Antibody Variants Against a DUF1508 Domain-Containing Protein from Bordetella

Target, a DUF1508 domain-containing protein from Bordetella: MGEAETDWRQADDYYWAGAPGWTICRVWVGGAYRYELWHTRDGVGRMVGSRASFQGAVALFEQQAKG

Starting antibody, with heavy chain (H:) and light chain (L:) each numbered sequentially: VH: QVQLVQSGAEVKKPGSSVKVSCKASGGTLKDYIISWVRQAPGQGLEWMGWILLKLRLANYAQKFQGRVIITADESSNTAYMELNSLKSEDTAVYYCAKDLHPAGKGIPLTFNLILDIWGQGTMVTVSS VL: DIVLTQTPLSLPVSLGDQASISCRSSQSLLDSDGNNYLHWYLQKPGQSPKLLIYKASIRASGVPDRFSGSGSGTDFTLKISRVEAEDLGVYFCSQSYEYHIATFGAGTKLELK

The predicted pose of the binder on its target:
């Protein structure tokens, strides 16, 4: 079954917006970049998790969308 | 040089809410992480949360989840902290503070908080 | 959960003394970037806190060189080479090794004997 892929729009070097309320930001952590997935709902953002790559953060988002 | 000026002292009844403002001058507030920290009389410092308006992200200390809302308005260059369902234990001086490094201005984004410039504090007294 | 323990909680001094304040962390604050995410703040009586030292040893802008920070990992020290009246107040250590949050030690009150 084909699903429309969520488009991640890069708004800055360190920031991507996806589905409404979902963002990924690139953060410098201990000498390396990490990619943090954030979900904002009713003006309240929570960090869902971080991964070593952008694609890893996208995969984390896809886990949340299925649940 | 960035300066943070907070709204004046407030006296509140238990069960009510308070909204404290923090106006920045000498810099653009949306470019910085703005933290809120409180200090009960005679006590230490307690971090409550932060906002980064540029990315529309906020984070809250677990203790305040569900009671605190931190917001900011770009046009007025002002951050706000709203604390709901006030109790006598919420009597404290509330500070806003700017993080040392601006987000994304030639410096990689980091969330290792370093509170550079502090507002003058806002006394909130919760009493019957 | 990182706990910061400051010692002493109260440090009586005479003006001109050398003062030394300790902050111990329950976990290492040394990150893989080589930085220790331990910071020092001074709150003078009736004032808001001021950043004094960040990343263990870097003096914030405008902080006199009589203030120095040292240590790595779990044990950190703030030293004042010659205490002046304007140095009196409560010194807080803070960690931000944990991303997105900050925690503070209980404070050390530097006060006249």
């Amino acid at each position: 079954m084909g699903e429309a892929e969520t488009d991640w729009r890069q708004a800055d070097d360190y920031y991507w917006a996806g589905a409404p309320g979902w963002t990924i930001c690139r953060v410098w952590v201990g000498g390396a970049y990490r990619y943090e997935l954030w979900h904002t709902r009713d003006g309240v953002g929570r960090m869902v998790g971080s991964r070593a790559s952008f694609q890893g953060a996208v995969a984390l988002f896809e886990q949340q969308a299925k649940g | 040089q960035v300066q943070l000026v907070q709204s004046g002292a407030e006296v509140k009844k238990p069960g009510s809410s308070v909204k404290v403002s923090c106006k920045a001058s000498g810099g653009t507030l949306k470019d910085y992480i703005i933290s809120w920290v409180r200090q009960a009389p005679g006590q230490g410092l307690e971090w409550m949360g932060w906002i980064l308006l540029k990315l529309r992200l906020a984070n809250y200390a677990q203790k305040f989840q569900g009671r605190v809302i931190i917001t900011a308005d770009e046009s007025s260059n002002t951050a706000y902290m709203e604390l709901n369902s006030l109790k006598s234990e919420d009597t404290a001086v509330y500070y806003c503070a700017k993080d040392l490094h601006p987000a994304g201005k030639g410096i990689p984004l980091t969330f290792n908080l370093i509170l550079d410039i502090w507002g003058q504090g806002t006394m909130v007294t919760v009493s019957s | 959960d990182i706990v910061l323990t400051q010692t002493p909680l109260s440090l009586p001094v005479s003006l001109g003394d050398q003062a030394s304040i300790s902050c111990r962390s329950s976990q290492s604050l040394l990150d893989s970037d080589g930085n220790n995410y331990l910071h020092w703040y001074l709150q003078k009586p009736g004032q808001s806190p001021k950043l004094l030292i960040y990343k263990a040893s870097i003096r914030a802008s405008g902080v006199p060189d009589r203030f120095s920070g040292s240590g790595s990992g779990t044990d950190f020290t703030l030293k004042i080479s010659r205490v002046e009246a304007e140095d009196l107040g409560v010194y807080f250590c803070s960690q931000s090794y944990e991303y997105h949050i900050a925690t503070f030690g209980a404070g050390t009150k530097l006060e006249l004997k």

The structures below are computed models, and the binding outcomes were likewise estimated from predicted interface scores; nothing here has been measured.

1. The first variant carried one replacement, H:T110I, in CDR-H3, and was compared with the starting antibody, which served as the first reference. H:T110 made only light contact with the target's V27 and W28. The replacement was predicted to be harmless, with no real change in either direction, so the reference stayed as it was. H:I110 still grazed W28, while the neighboring H:L109 gained contact with the target's V27. Threonine and isoleucine are similar in size, which may be why so little changed at a spot with so little contact.

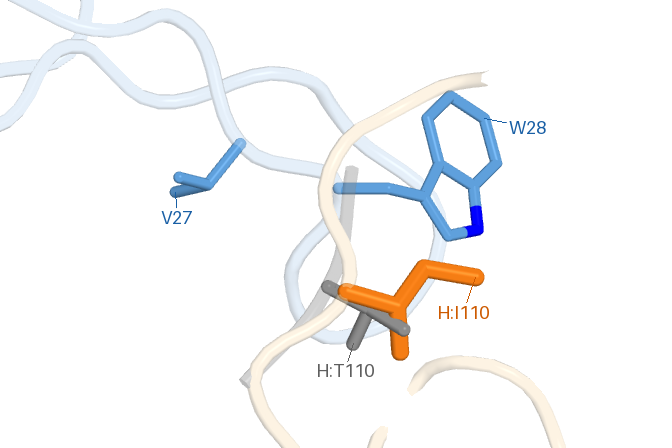
H:T110I beside the target's V27 and W28, with the old side chain in gray, the new one in orange and the target's residues in blue. Here and below, any dashes link polar atoms that lie close in one sampled model; the description keeps to bonds found in a majority of the models.

2. Two replacements came together here: H:L109I in CDR-H3 and L:Y99F in CDR-L3. H:L109 lay against the target's Y14 and C25, and its backbone hydrogen-bonded with the backbone of W28. L:Y99 rested on V29 and hydrogen-bonded to the backbone of G30. The pair was predicted to impair binding, and the reference was kept. H:I109 held on to Y14 and the backbone bond but lost C25; L:F99 touched V27 and V29 but, without a hydroxyl, lost its bond to G30. Isoleucine is as nonpolar as leucine but differently shaped, so it may have filled its spot less well, though the two edits cannot be separated.

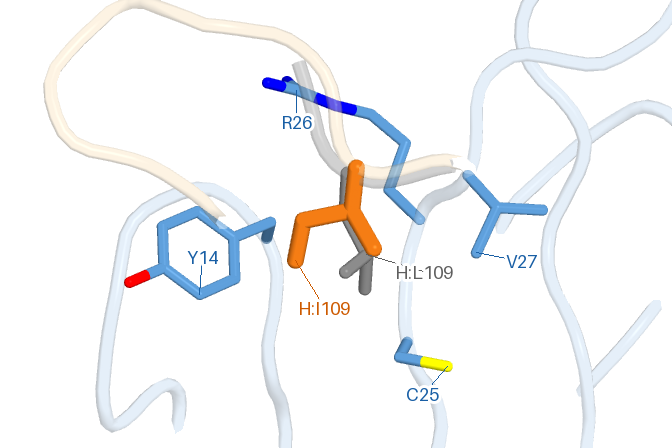
H:L109I near the target's Y14, C25, R26 and V27.

3. Next came neighboring replacements in CDR-H2, H:R56G and H:L57F. H:R56 made slight contact with the target's T40, while H:L57 sat against the broad ring of W38. This variant was predicted to destabilize the complex severely, and neither edit was carried forward. The model gave no dependable placement of the antibody on the target, so new contacts cannot be read. Phenylalanine is bulkier than leucine and may not have fitted beside W38, but the glycine next to it could equally have contributed.

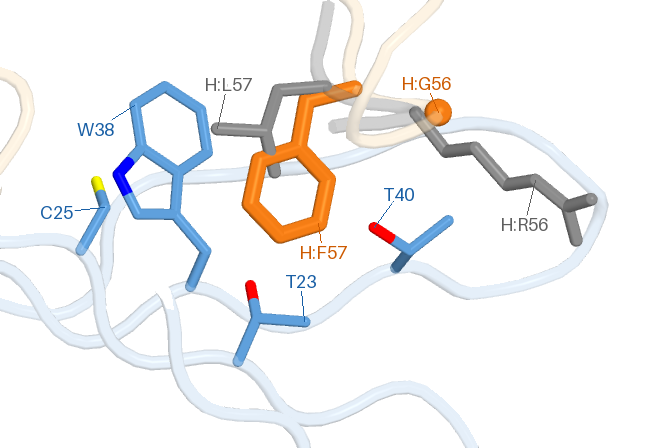
H:L57F and H:R56G, laid onto the earlier design's pose, near the target's T23, C25, W38 and T40.

4. Three replacements were combined: H:R56E in CDR-H2, H:F111D in CDR-H3 and L:Y99L in CDR-L3. In the reference, H:R56 lightly touched the target's T40, H:F111 lay against V27 and E36, and L:Y99 contacted V29 and hydrogen-bonded to the backbone of G30. Binding was predicted to be far weaker, so the reference did not change. The computed complex was too uncertain to show what the new residues touched. One likely problem is H:D111, which put a negative charge where an aromatic ring had met nonpolar V27 and the acidic E36. The blame remains shared among the three.

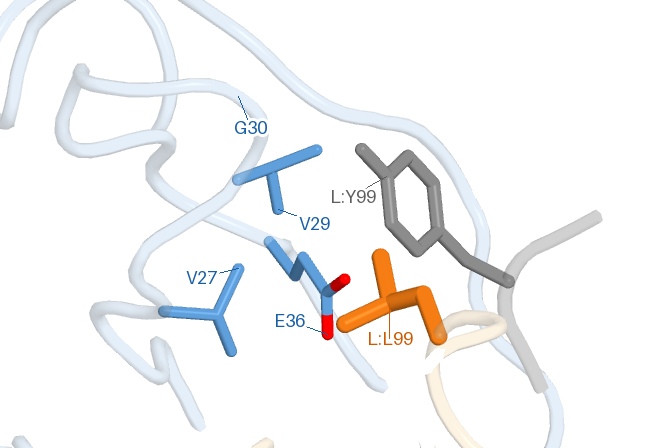
L:Y99L near the target's V27, V29, G30 and E36.

5. H:L57P was tried alone, replacing the CDR-H2 leucine that sat against the target's W38. The replacement was predicted to be very harmful, and the reference kept its leucine. No reliable interface was modelled, so the fate of the W38 contact is unknown. Because this was the only edit, the drop can be assigned to it. Proline is rigid and has no backbone N-H to offer, which may have disturbed this stretch of the antibody as well as removing leucine's flexible side chain.

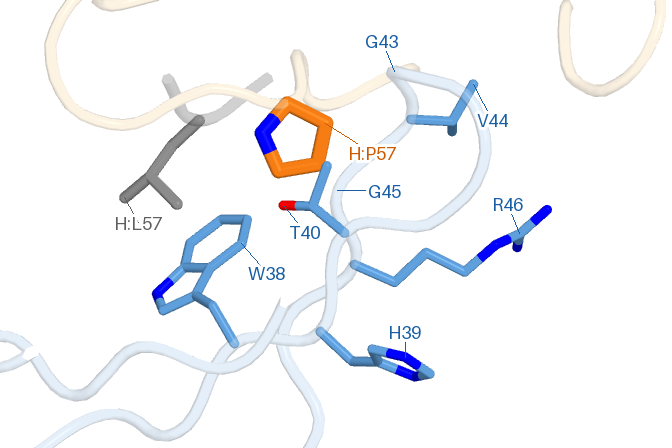
H:L57P, laid onto the earlier design's pose, with the target's W38, H39, T40, G43, V44, G45 and R46.

6. This variant joined H:L55V in CDR-H2 to H:L109K in CDR-H3. H:L55 lay against the target's Y14 and Y15; H:L109 contacted Y14 and C25 and shared a backbone hydrogen bond with W28. Together they were predicted to bind much more weakly, and the reference was retained. The modelled pose was not trustworthy enough to list replacement contacts. Lysine brings a positive charge to a largely nonpolar spot, a plausible cost, while valine is merely a shorter nonpolar side chain. Even so, the test did not isolate either one.

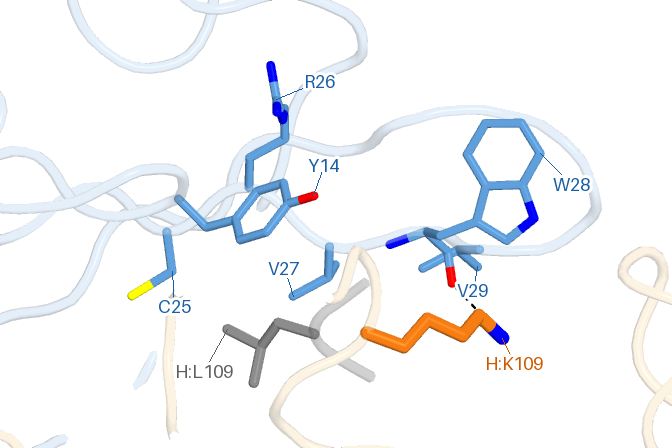
H:L109K near the target's Y14, C25, R26, V27, W28 and V29.

7. H:A58G was a single replacement in CDR-H2, removing just a methyl group. H:A58 had only slight contact with the target's W38 and G45. Despite the small edit, the variant was predicted to impair binding strongly, and the alanine stayed in the reference. The model no longer settled on a definite arrangement of the two proteins. Such light contacts do not explain so large a loss. Glycine makes a chain more flexible, and that may have loosened this part of the antibody.

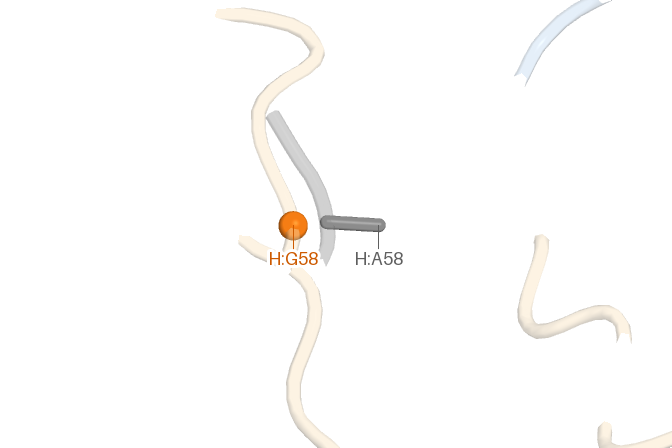
H:A58G, laid onto the earlier design's pose, where no target residue lies close enough to be drawn.

8. Three replacements arrived at once: H:K54R and H:L55F in CDR-H2, and L:D31T in CDR-L1. H:K54 hydrogen-bonded to the target's Y14, H:L55 rested on Y14 and Y15, and L:D31 lightly touched G30. The combination was predicted to be harmless, roughly level with the reference, and was not adopted. H:R54 lost the bond to Y14 and only grazed D12, while H:F55 kept Y15 alone. In return, L:T31 settled against G30, L:S32 formed a backbone-to-backbone hydrogen bond with G30, H:L109 reached V27 and H:T110 met W28, although H:P108 left W28. These gains and losses may have roughly cancelled.

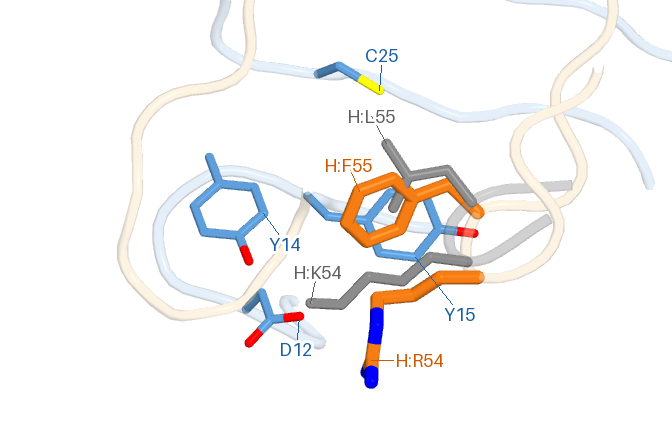
H:L55F and H:K54R near the target's D12, Y14, Y15 and C25.

9. H:R56S in CDR-H2 was paired with L:D31Q in CDR-L1. Both old residues were marginal at the interface: H:R56 lightly met the target's T40, and L:D31 lightly met G30. The pair was nevertheless predicted to destabilize the complex by a wide margin, leaving the reference unchanged. No firm binding pose emerged from which to read new contacts. Both edits exchanged a charged side chain for a neutral polar one, but the slight contacts lost do not account for the size of the drop, nor do they show which edit mattered.

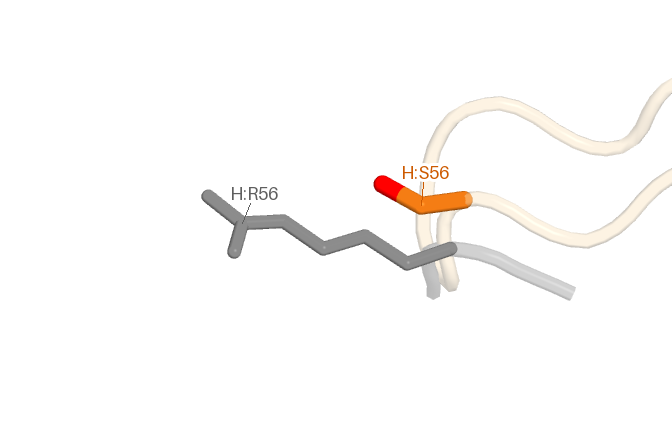
H:R56S, with no target residue close enough to be drawn.

10. The replacements here were H:T110G in CDR-H3 and L:S32R in CDR-L1. H:T110 made light contact with the target's V27 and W28, whereas the side chain of L:S32 hydrogen-bonded to the backbone of G30. The variant was predicted to bind far more weakly, and both original residues remained in the reference. The interface could not be modelled with any assurance. Arginine is much larger than serine and carries a charge, so it may not have fitted against the target's G30 loop. The loss of threonine's side chain could also have played a part.

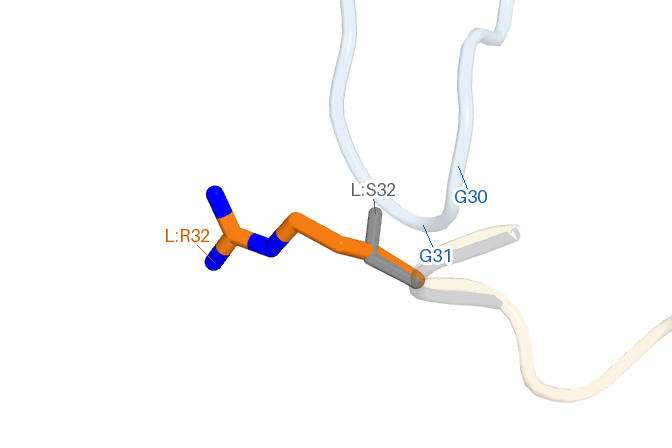
L:S32R, laid onto the earlier design's pose, near the target's G30 and G31.

11. Three replacements were made together: H:L57M in CDR-H2, H:T110N in CDR-H3 and L:D33V in CDR-L1. H:L57 sat against the target's W38, H:T110 brushed V27 and W28, and L:D33 rested on G30. The set was predicted to be strongly harmful and was left behind. With no convincing arrangement of the complex, the new contacts are unknown. Methionine is nonpolar like leucine but unbranched, and may have covered W38 less well; this is only one possibility among three edits.

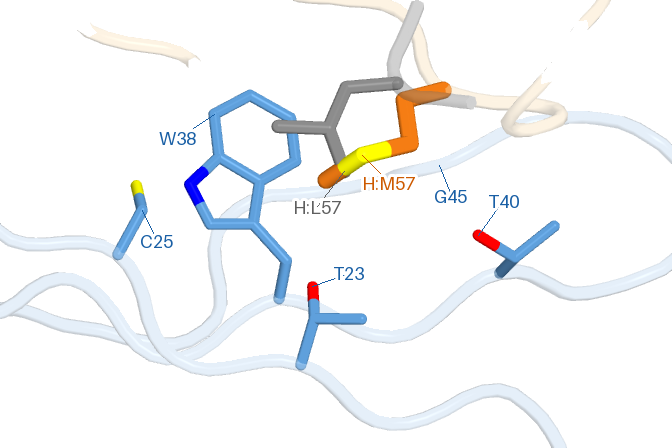
H:L57M near the target's T23, C25, W38, T40 and G45.

12. Both replacements in this variant were in the light chain: L:D33L in CDR-L1 and L:Y99P in CDR-L3. L:D33 rested on the target's G30; L:Y99 touched V29 and hydrogen-bonded to the backbone of G30. The pair was predicted to improve binding and became the new reference. L:L33 now lay against W28 and G31, and L:P99 kept V29 while giving up the bond to G30. Elsewhere, H:T110 gained W28 and H:L109 lost C25. Exchanging a charged side chain for a nonpolar one probably suited the aromatic W28, though the share owed to each edit is unknown.

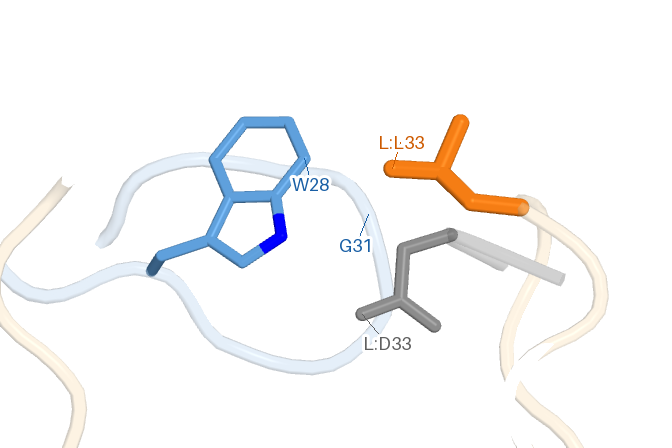
L:D33L near the target's W28 and G31, with the old antibody laid onto the new pose.

13. Starting from that updated reference, H:G104P was tested alone in CDR-H3. H:G104 had a slight contact with the target's Y14. The replacement was predicted to impair binding, so the glycine was kept. H:P104 made no lasting contact with the target, even though H:Q65, in the framework, gained a hydrogen bond to R46. Proline is far more rigid than glycine, and the loop as it then stood may not have accommodated it.

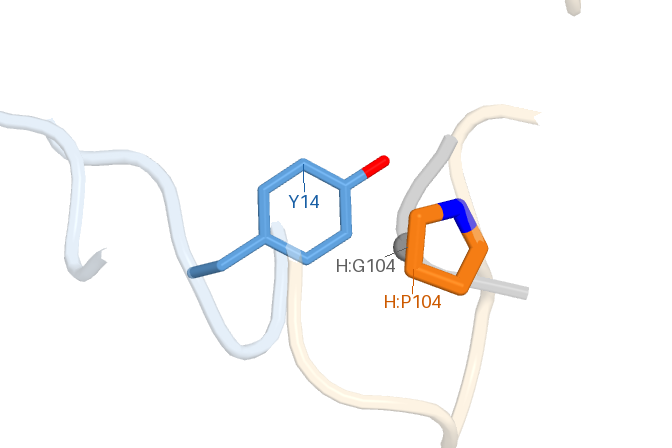
H:G104P near the target's Y14.

14. H:G104A in CDR-H3 was combined with L:H100L in CDR-L3. H:G104 lightly touched the target's Y14, while L:H100 hydrogen-bonded to E36 and also lay against E36, W38 and M47. Together they were predicted to weaken binding greatly, and the reference held. The computed pose was too unsettled to reveal new contacts. Leucine cannot form a side-chain hydrogen bond with the acidic E36, which makes the loss of histidine a likely contributor, although H:G104A was not tested separately.

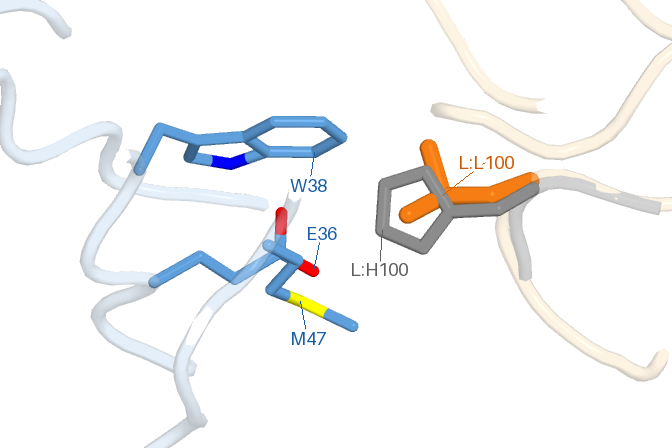
L:H100L, laid onto the earlier design's pose, near the target's E36, W38 and M47.

15. A single replacement, H:R56N, was made in CDR-H2. In this reference H:R56 had slight contacts with the target's T40, G43, V44 and G45. The variant was predicted to bind more tightly, and H:N56 was carried forward into a new reference. Its side chain hydrogen-bonded to the backbone of G43, it rested on V44, and its backbone paired with that of G45. H:A58 also gained contact with V44, and H:Q65 a hydrogen bond to R46. Asparagine's short, neutral, polar side chain appears well suited to the exposed backbone here.

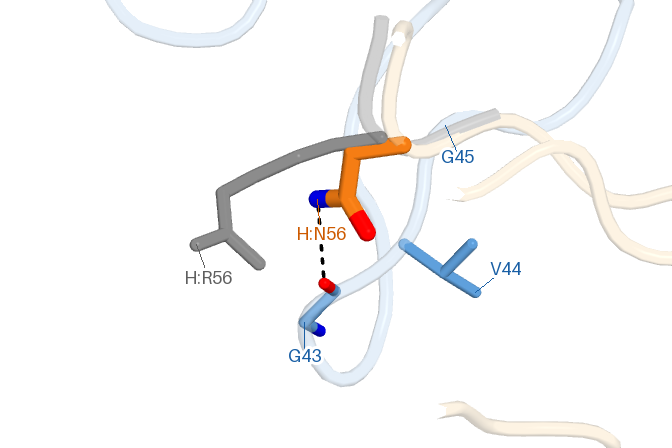
H:R56N near the target's G43, V44 and G45.

16. This variant combined H:N56R in CDR-H2, which restored the earlier arginine, with H:I107G in CDR-H3 and L:L33V in CDR-L1. H:N56 made the G43, V44 and G45 contacts just described, H:I107 had no steady contact, and L:L33 lay against the target's W28 and G31. The outcome was predicted to be about even with the reference, which was kept. H:R56 only skimmed T40 and G45, L:V33 only skimmed G31, and H:G107 remained without steady contact. H:A58 lost V44 and H:Q65 lost R46. So many lost contacts would suggest a weaker complex, and the model does not explain why none was predicted.

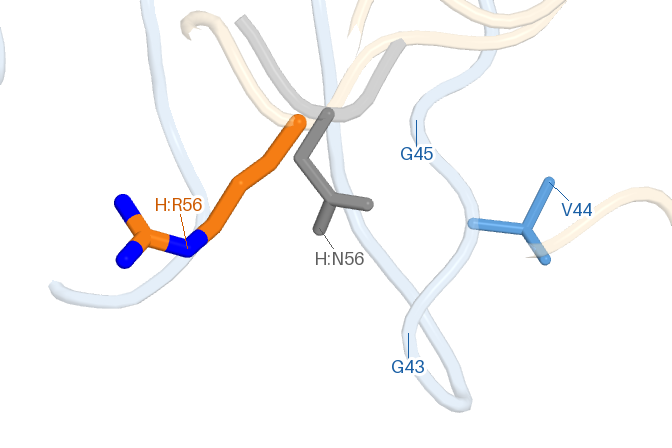
H:N56R near the target's G43, V44 and G45.

17. Three CDR-H3 replacements were made together: H:G104P, H:I107G and H:P108V. H:G104 slightly touched the target's Y14, H:I107 had no steady contact, and H:P108 lay against W28. The trio was predicted to stabilize the complex, and all three edits were carried forward. H:P104 now rested on Y14, H:G107 came lightly near Y14 and R26, and H:V108 kept W28. H:L109 also gained C25 and V27. Nonpolar contact with Y14 may have helped, but H:P104 had been unfavorable alone, so any benefit seems to depend on its companions.

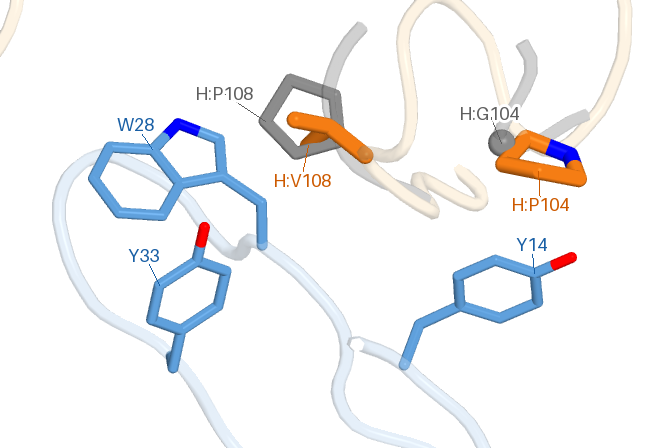
H:P108V and H:G104P near the target's Y14, W28 and Y33.

The variant from the seventeenth trial was the overall best, with a large predicted improvement over the starting antibody. It carried H:R56N, H:G104P, H:I107G, H:P108V, L:D33L and L:Y99P.

Final antibody, heavy and light chains: VH: QVQLVQSGAEVKKPGSSVKVSCKASGGTLKDYIISWVRQAPGQGLEWMGWILLKLNLANYAQKFQGRVIITADESSNTAYMELNSLKSEDTAVYYCAKDLHPAPKGGVLTFNLILDIWGQGTMVTVSS VL: DIVLTQTPLSLPVSLGDQASISCRSSQSLLDSLGNNYLHWYLQKPGQSPKLLIYKASIRASGVPDRFSGSGSGTDFTLKISRVEAEDLGVYFCSQSYEPHIATFGAGTKLELK

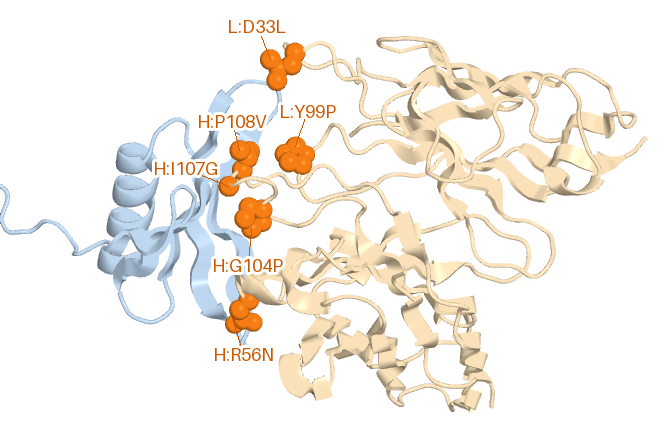
The whole final complex, with the target in pale blue, the antibody in pale orange and the side chains that differ from the start as orange spheres.

The predictions favor a binder that offers this target nonpolar side chains across its aromatic and aliphatic surface, with a few well-placed polar groups at its edges. In CDR-H2, H:L57 against the target's W38 is the clearest position to protect: proline alone was strongly unfavorable, and phenylalanine and methionine appeared only in failing combinations. H:A58 should also stay, since glycine alone was predicted to be very harmful. At H:56, asparagine is favored for its bonds around G43 and G45, although arginine was tolerated in one later combination. Glycine, glutamate and serine there all belonged to failing sets. H:L55 suits Y14 and Y15, and phenylalanine was tolerated in company.

In CDR-H3, leucine at H:109 is the safest choice beside Y14, C25 and V27; isoleucine and lysine both came in weaker variants, each with a second edit. H:F111 supplies nonpolar contact with V27, and a negative charge there is best avoided near E36. Proline at H:104 is favored only alongside the other CDR-H3 changes.

In the light chain, a nonpolar side chain at L:33 appears to suit W28 and G31. Leucine was part of a gain, while valine had mixed results in combinations. L:S32 is worth keeping for its hydrogen bond to the backbone of G30, and L:H100 for its bond to E36; their replacements failed only in pairs, so that advice is less certain. At L:99, proline touching V29 was part of a gain, while phenylalanine and leucine were not. Above all, the predictions advise against putting charge or extra bulk into close nonpolar contacts, and against judging an edit by its size alone.